Designing a minibinder for a phosphoglycerate mutase

The surface this binder covers is a spread of loops and helices, where acidic and basic side chains lie alongside a patch of aromatic rings. It belongs to a phosphoglycerate mutase from Alphaproteobacteria. The binder, 79 residues long, meets it mainly through its loops, its third helix and its C-terminal tail. All structures and binding outcomes here are computed, not measured.

Target sequence: MRRVLFLRHGSHDRLGRILCGRMPGVSLSEAGRAEAHAVAGALARRFAGELAGETVRLLSSPQPRTRETAAPLAEALGVGAELAEELDEIAFGDWTGKAFSELDGDPAWTAWNTQRGAARPPGGESMAAVQARVAGLLGRLAAEEGPPVILVSHGDPIRAALLGVLGLPLDAYDRIVVAPASCSELELWPGGGRVVSINERLAG

Starting binder: SEIEEFLKKFEKKHKPYEPDAKEEKKLIEKLKKSKDSKEIRDLLYQLYALAQGSPGPSEELFKKILKKFSGKDVSLSFI

Modelled complex:
């Protein structure tokens, strides 16, 4: 059994305004940095009390906002952060950089938000493709013994992973909240897993 | 106003996540002063993004107020 914690990146400078996807240069906001420090402190206390000499692995999506979320955690835990492309945000294609207020009336945007399993962003990734790449990473982690792993990622990859473990269709994505800086815990084994918790916001 | 009614409901039930509290307060103050529909929608999206992980008001409260300023049903699950 492998213990895995998904951490969604903290709030960023474009949160609530623009559909960022893999847009370059999106960094944590002041609030996001405070969130990241609170999470780092809380997890450091948790693992310091439990792990007499054991360490934690820390993997991050390549985006600046996820790496910046991982950095205070890496420092507090005394580990390096490894990059994992499987954790990257969904590619939004033609929608990248559009304001949410501009997307509200687009029928394709409506289909994406109501039929997540069948729809996809024009020129982008399907949710199924995101789920497949994250499932590949989780499958490799489940196949080996080792310390707990923290995976710093984005809302849609985390939802895709949770839906997969729960055996739910992708259209159920909107039944799961994954807030900025939230933790969701899994226990994984070969061919399966369970969800231990979803959307925990840790006090600093 | 519509915003005053929304904020009454929001603030009554909402328990801020401490690292976000300063920024939430700034957003609420901007909402109280804004009269521009586009700015109000953007501020509401930003406020929801910070608040969604904390105990408090439902996504439906935000959808209702956003509909009044956009004229359309909106999704918040992408935030």
């Amino acid at each position: 059994m492998r213990r895995v914690l998904f951490l969604r990146h903290g709030s960023h400078d474009r949160l609530g305004r623009i559909l960022c996807g893999r847009m370059p240069g999106v960094s944590l906001s002041e609030a996001g940095r405070a969130e990241a420090h609170a999470v780092a402190g809380a997890l450091a206390r948790r693992f310091a009390g439990e792990l007499a000499g054991e360490t934690v692995r820390l993997l991050s999506s390549p985006q600046p906002r996820t790496r910046e979320t991982a950095a205070p955690l890496a420092e507090a835990l005394g580990v390096g952060a490894e990059l994992a492309e499987e954790l990257d945000e969904i590619a939004f294609g033609d929608w990248t950089g559009k304001a949410f207020s501009e997307l509200d009336g687009d029928p394709a945007w409506t289909a994406w938000n109501t039929q997540r399993g069948a729809a996809r962003p024009p020129g982008g990734e399907s949710m199924a493709a995101v789920q497949a790449r994250v499932a590949g990473l989780l499958g490799r982690l489940a196949a080996e013994e080792g310390p707990p792993v923290i995976l710093v990622s984005h809302g849609d990859p985390i939802r895709a992973a949770l839906l997969g473990v729960l055996g739910l269709p992708l259209d159920a994505y909107d039944r799961i909240v994954v807030a900025p800086a939230s933790c969701s815990e899994l226990e994984l084994w070969p061919g399966g897993g369970r969800v231990v918790s979803i959307n925990e916001r840790l006090a600093g | 106003s519509e915003i005053e009614e929304f904020l009454k409901k929001f603030e009554k039930k909402h328990k801020p996540y401490e690292p976000d509290a300063k920024e939430e307060k700034k957003l609420i103050e901007k909402l109280k002063k804004s009269k521009d529909s586009k700015e109000i929608r953007d501020l509401l999206y930003q406020l929801y993004a910070l608040a969604q992980g904390s105990p408090g008001p439902s996504e439906e409260l935000f959808k209702k107020i956003l509909k009044k300023f956009s004229g359309k049903d909106v999704s918040l699950s992408f935030i």

Each candidate adds mutations to the working design, meaning the best binder so far, and is compared with it. Mutations are always in the binder, and because they arrive together, their separate effects can only be inferred.

Q: What does Gln46Arg + Ser77Glu + Ile79Gln do to the starting binder?

A: It is predicted to be very damaging, and no reliable bound structure emerges. Originally, binder Gln46 rests on target Gly16 and Arg17, while the backbones of tail residues Ser77 and Ile79 hydrogen-bond to target Arg159 and Arg8. Ser77 also lies against target Asp174, which might repel a glutamate. The starting binder stays.

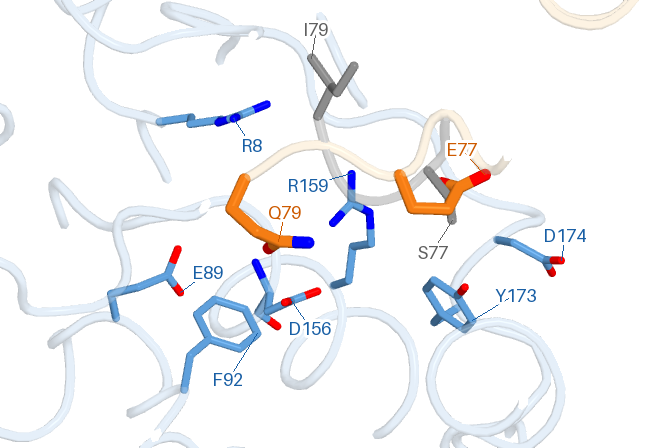
Ile79Gln and Ser77Glu overlaid on the earlier pose, with old side chains gray, new ones orange and target residues, including Arg8, Arg159 and Asp174, blue. Dashes in these pictures mark polar contacts in a single prediction; the discussion ignores those that don't recur across predictions.

Q: How does Tyr17Trp + Asp20Gln + Lys72Tyr fare?

A: This candidate is predicted to be helpful and becomes the working design. Binder Asp20 had a salt bridge to target Arg201 but sat near the like-charged Glu35. Neutral glutamine gives up that bridge and hydrogen-bonds to Glu35, plausibly relieving repulsion. In the same binder loop, Trp17 loses tyrosine's hydrogen bond to target Leu202 but reaches Ala181. Binder Tyr72 covers target Asp104 as well as Gly105, and binder Ser54 gains a hydrogen bond to Arg201.

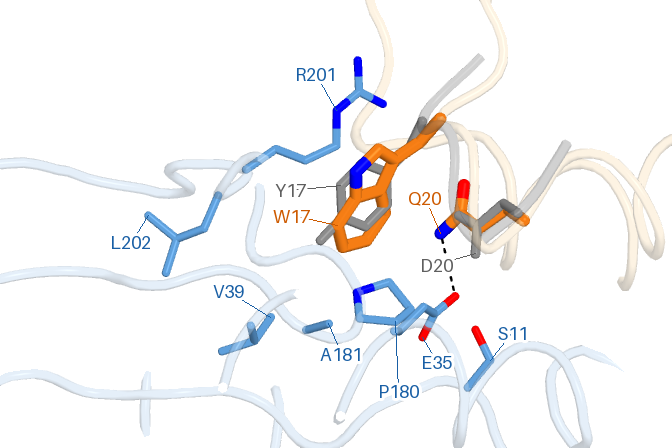
Tyr17Trp and Asp20Gln with target Glu35, Ala181, Arg201 and Leu202.

Q: What comes of Gly53Gln + Ser77Trp + Phe78Trp?

A: The set is predicted to be harmful and is dropped. Binder Gln53 adds hydrogen bonds to target Ser11 and Glu35, Trp77 adds others to target Asn113 and Tyr173, and Trp78 stays on target Phe100 and Trp109. However, binder Trp17 and Ser54 lose their hold on target Arg201. Larger side chains may win local contacts at the expense of the fit elsewhere.

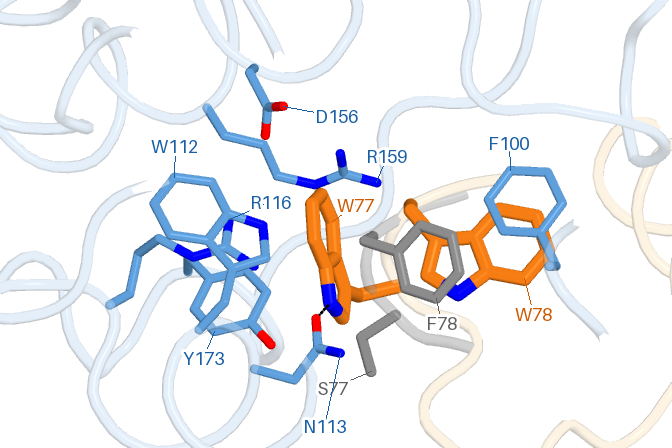
Ser77Trp and Phe78Trp among target Phe100, Trp112, Asn113 and Tyr173.

Q: What about Trp17Ser + Gln46Trp + Pro55Gln?

A: These mutations are predicted to be severely harmful, leaving the binder without a dependable placement. Serine is probably too small to replace the ring lying against target Glu35, Ala181 and Arg201. Tryptophan at binder position 46 could also crowd target Gly16 and Arg17.

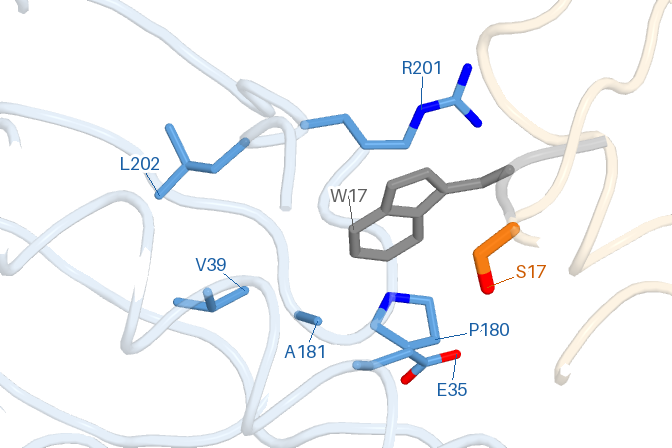
Trp17Ser overlaid on the earlier pose, near target Glu35, Ala181 and Arg201.

Q: Where does Ala49Ile + Tyr72Lys + Phe78Met lead?

A: It is predicted to be highly damaging, with no trustworthy complex to inspect. Ala49, in the binder's third helix, sits against target Leu15, where branched isoleucine may not fit. Methionine removes the binder ring that meets target Phe100 and Trp109, and Lys72 undoes an earlier mutation.

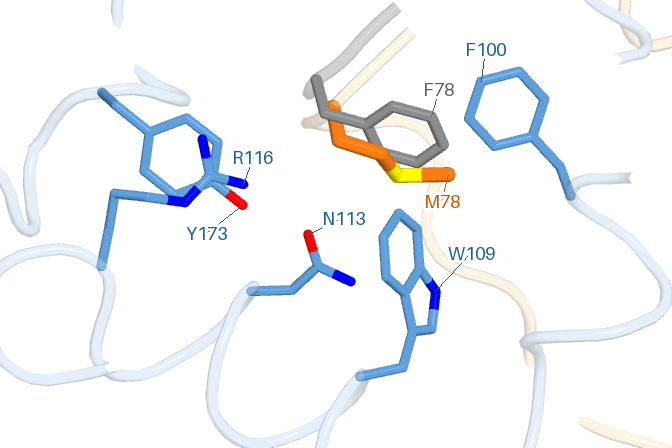
Phe78Met with target Phe100, Trp109 and Asn113.

Q: What is the effect of Glu23Val + Ala49Asn + Ser54Gln?

A: The combination is predicted to be very harmful. Binder Asn49 contacts target Gly16 instead of Leu15, Gln54 loses serine's hydrogen bond to target Arg201, and Val23 finds no lasting partner. Binder Pro19 and Gln20 also lose some packing, which new tail contacts apparently cannot offset.

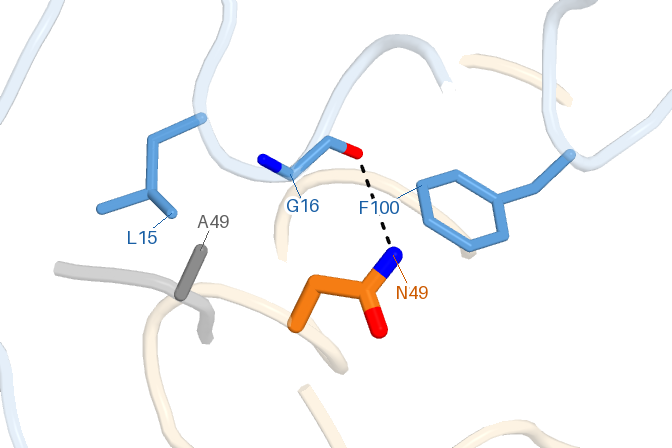
Ala49Asn beside target Leu15, Gly16 and Phe100.

Q: How does the working design respond to Trp17Tyr + Pro19Glu + Ser77Glu?

A: The change is predicted to be strongly damaging, and the binding mode becomes uncertain. Tyrosine already fitted at position 17 in the starting binder, so suspicion falls on the glutamates. Binder Pro19 lies against target Glu35 and binder Ser77 against target Asp174, so each mutation would put one acid beside another.

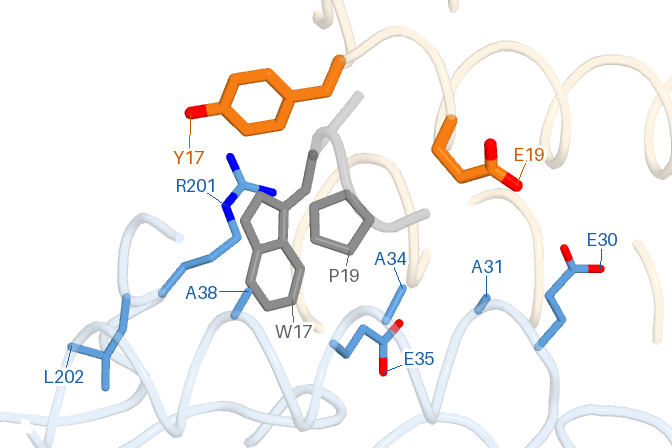
Trp17Tyr and Pro19Glu overlaid on the earlier pose, near target Ala34, Glu35 and Arg201.

Q: What happens with Trp17Tyr + Gln20Arg + Gln46Arg?

A: Together they are predicted to be advantageous, and all join Tyr72 in the working design. Binder Arg20 forms a salt bridge with target Glu35 and a hydrogen bond to the backbone of Pro180. Binder Tyr17 recovers its bond to the backbone of target Leu202, while Arg46 keeps glutamine's contacts with target Gly16 and Arg17. Elsewhere, the backbone of binder Pro16 bonds to target Arg201, and binder Phe78 reaches target Leu19.

Position 20 has now gone from negative to neutral to positive beside an acid, an appealing explanation, though no candidate isolates it. The other two mutations both appeared in rejected candidates, so a poor result need not condemn every member of a set.

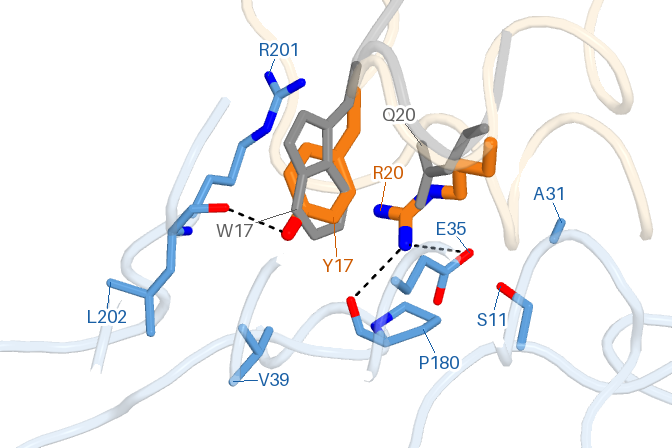
Trp17Tyr and Gln20Arg with target Glu35, Pro180, Arg201 and Leu202.

Q: How does Arg41Pro + Leu50Val + Phe78Tyr turn out?

A: It is predicted to be damaging and is set aside. Binder Tyr78 keeps target Phe100 and Trp109 but loses Leu19. Binder Arg41 and Leu50 only graze the target, yet both sit in the third helix, which proline and valine could destabilize. Hydrogen bonds from binder Pro16 and Tyr17 also disappear.

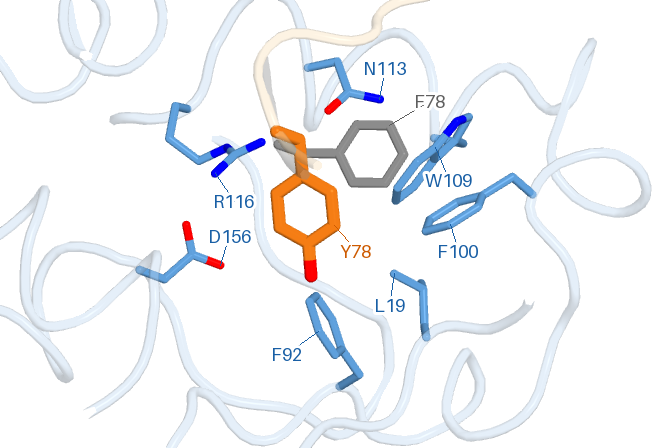
Phe78Tyr among target Leu19, Phe100 and Trp109.

Q: What follows from Arg20Val + Arg41Ala + Asp42Glu?

A: This trio is predicted to be very harmful, and no convincing bound arrangement is found. Binder positions 41 and 42 make only glancing contact, so the likeliest cost is at position 20, where valine cannot reproduce arginine's bonds to target Glu35 and Pro180.

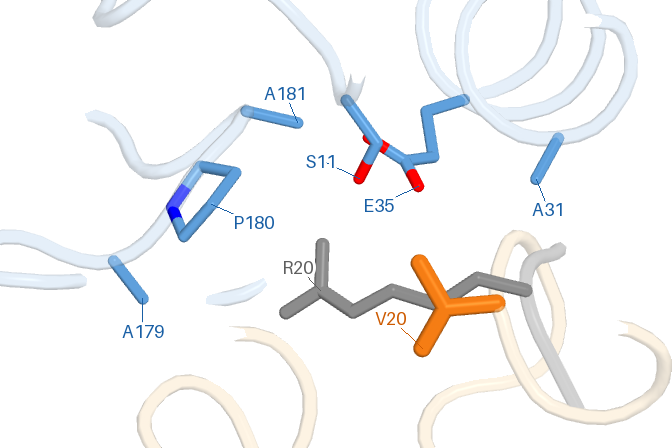
Arg20Val overlaid on the earlier pose, near target Glu35 and Pro180.

Q: And Arg20Phe + Arg46Glu + Ser75Glu?

A: The candidate is predicted to be severely damaging, and the binder shifts on the target. Its Phe20 touches target Ser11 and Ala31, with the Glu35 salt bridge gone, and its Tyr17 slips off Glu35 and Arg201. Binder Glu46 keeps target Arg17 but loses Gly16, while binder Glu75 brings a negative charge close to target Asp174.

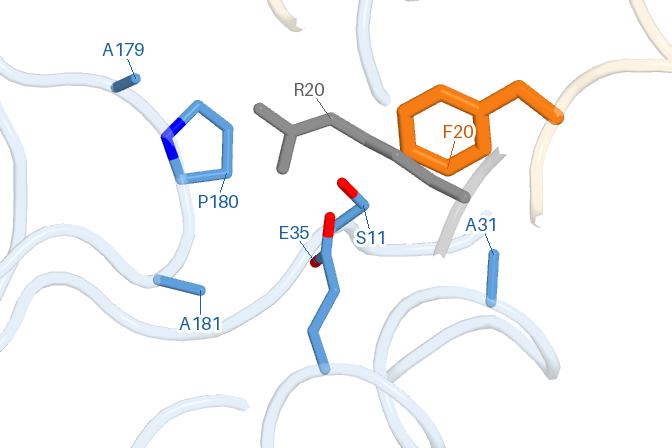
Arg20Phe with target Ser11, Ala31 and Glu35.

Q: What does Tyr17His + Leu50Asn + Pro55Thr bring?

A: It is predicted to be highly harmful. Binder His17 hydrogen-bonds to target Arg201 but loses tyrosine's packing and its bond to Leu202, suggesting that the smaller ring fills this site poorly. Binder Asn50 and Thr55 make no persistent contact, and a new salt bridge from binder Arg41 to target Asp104 does not rescue the candidate.

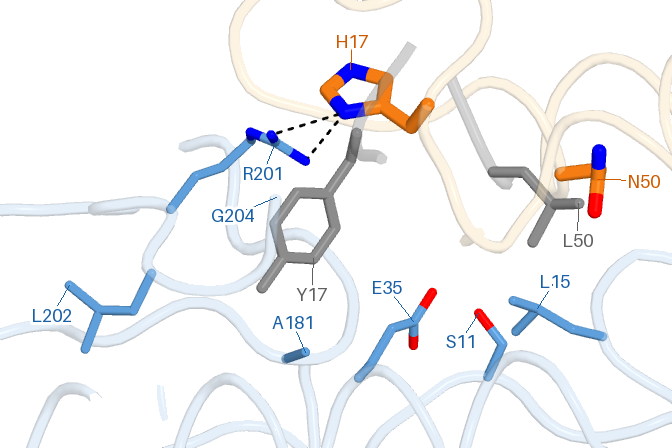
Tyr17His and Leu50Asn with target Leu15, Glu35, Arg201 and Leu202.

Q: How does Tyr17Met + Arg46Tyr + Phe78Trp compare?

A: The mutations are predicted to be very damaging. Flexible Met17 finds no stable contact where the binder's ring used to lie, and nearby Arg20 loses its bond to target Pro180. Binder Tyr46 gains a backbone hydrogen bond with target Gly16, but Trp78, despite its size, loses target Leu19.

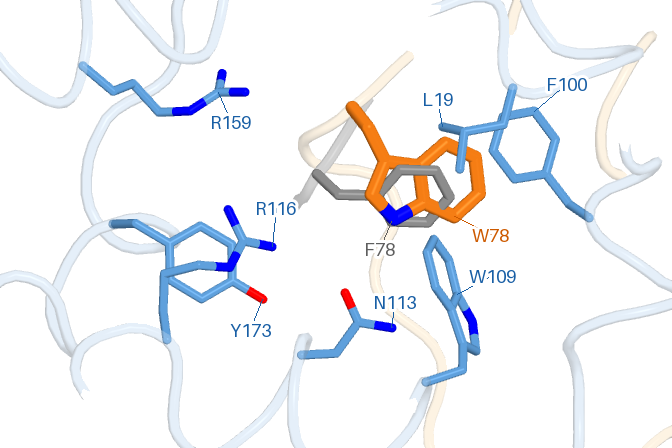
Phe78Trp beside target Leu19, Phe100 and Trp109.

Q: What results from Lys38Met + Arg46Tyr + Ala49Leu?

A: This reworking of the third helix is predicted to be strongly harmful, with no credible placement for the binder. Its Lys38 hardly meets the target, whereas positions 46 and 49 lie against the target loop from Leu15 to Arg17. Extra bulk there may hold the helix away.

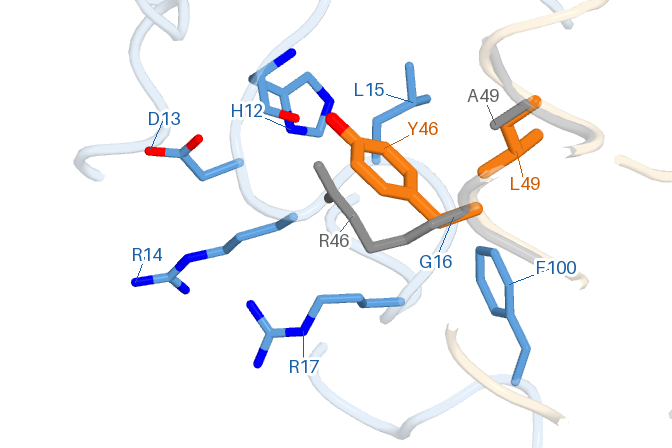
Arg46Tyr and Ala49Leu overlaid on the earlier pose, near target Leu15, Gly16 and Arg17.

Q: What do Pro19Val + Arg41Met + Tyr45Lys do?

A: They are predicted to be highly damaging, and the complex is too uncertain to read. Binder Tyr45 had rested on target Phe100 while hydrogen-bonding to Asp104. Lysine might pair with the acid but offers no ring. Replacing Pro19 may also loosen the binder loop at target Ala34 and Glu35.

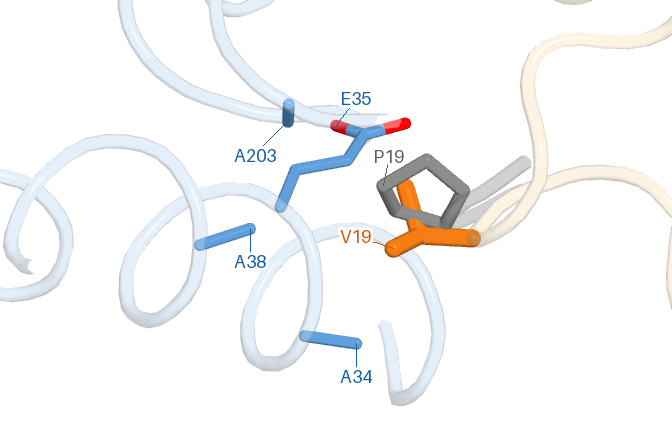
Pro19Val with target Ala34, Glu35 and Ala38.

Q: How does Arg46Gln + Ser77His + Phe78Ile perform?

A: It is predicted to be very harmful, yielding no reliable structure. Gln46 was present in earlier working designs, which points toward the binder's tail. Histidine may crowd target Tyr173 and Asp174, and isoleucine lacks the flat face that phenylalanine offers target Phe100 and Trp109.

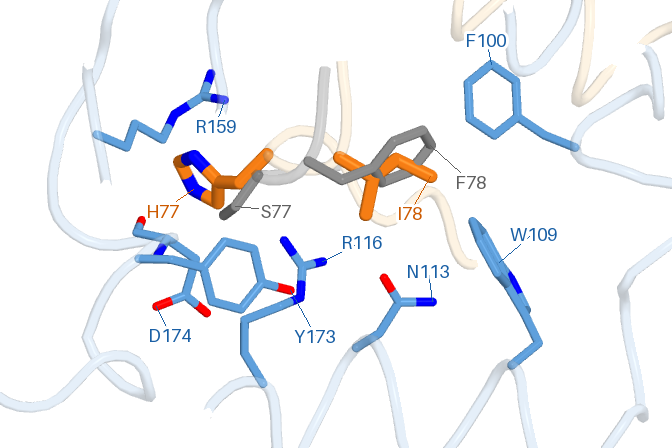
Phe78Ile and Ser77His with target Phe100, Trp109, Tyr173 and Asp174.

The best design overall comes from the Trp17Tyr + Gln20Arg + Gln46Arg candidate. Relative to the start it carries Asp20Arg + Gln46Arg + Lys72Tyr, a combination predicted to be strongly advantageous.

Final binder: SEIEEFLKKFEKKHKPYEPRAKEEKKLIEKLKKSKDSKEIRDLLYRLYALAQGSPGPSEELFKKILKKFSGYDVSLSFI

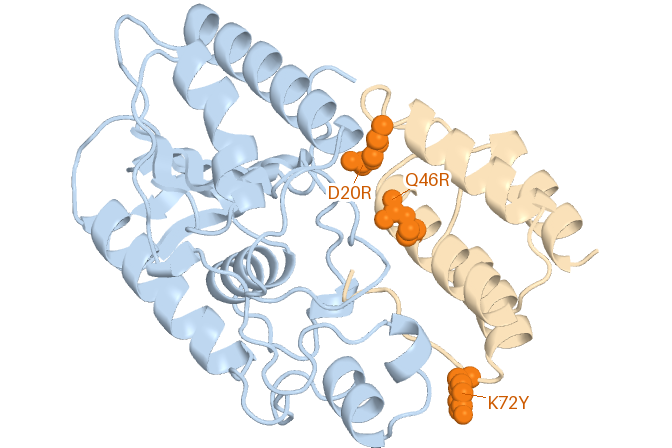
The final complex, with the target pale blue, the binder pale orange and the side chains of Asp20Arg, Gln46Arg and Lys72Tyr as orange spheres.

For this target, the predictions favor a binder loop with a large aromatic ring at position 17, proline at 19 and a partner for target Glu35 at 20, preferably arginine. Along the third helix, they favor Tyr45 against target Phe100 and Asp104, arginine or glutamine at 46, and a small alanine at 49 against target Leu15. Further along the binder, they favor Ser54 bonding to target Arg201, Tyr72 over target Asp104 and Gly105, a compact Ser77, and Phe78 in the target's hydrophobic patch of Leu19, Phe100 and Trp109.

They disfavor acids beside target Glu35 or Asp174, hydrophobic replacements at binder position 20, extra bulk at 49 or 77, and even aromatic substitutes for Phe78. Each of these preferences is inferred from mutations made in groups.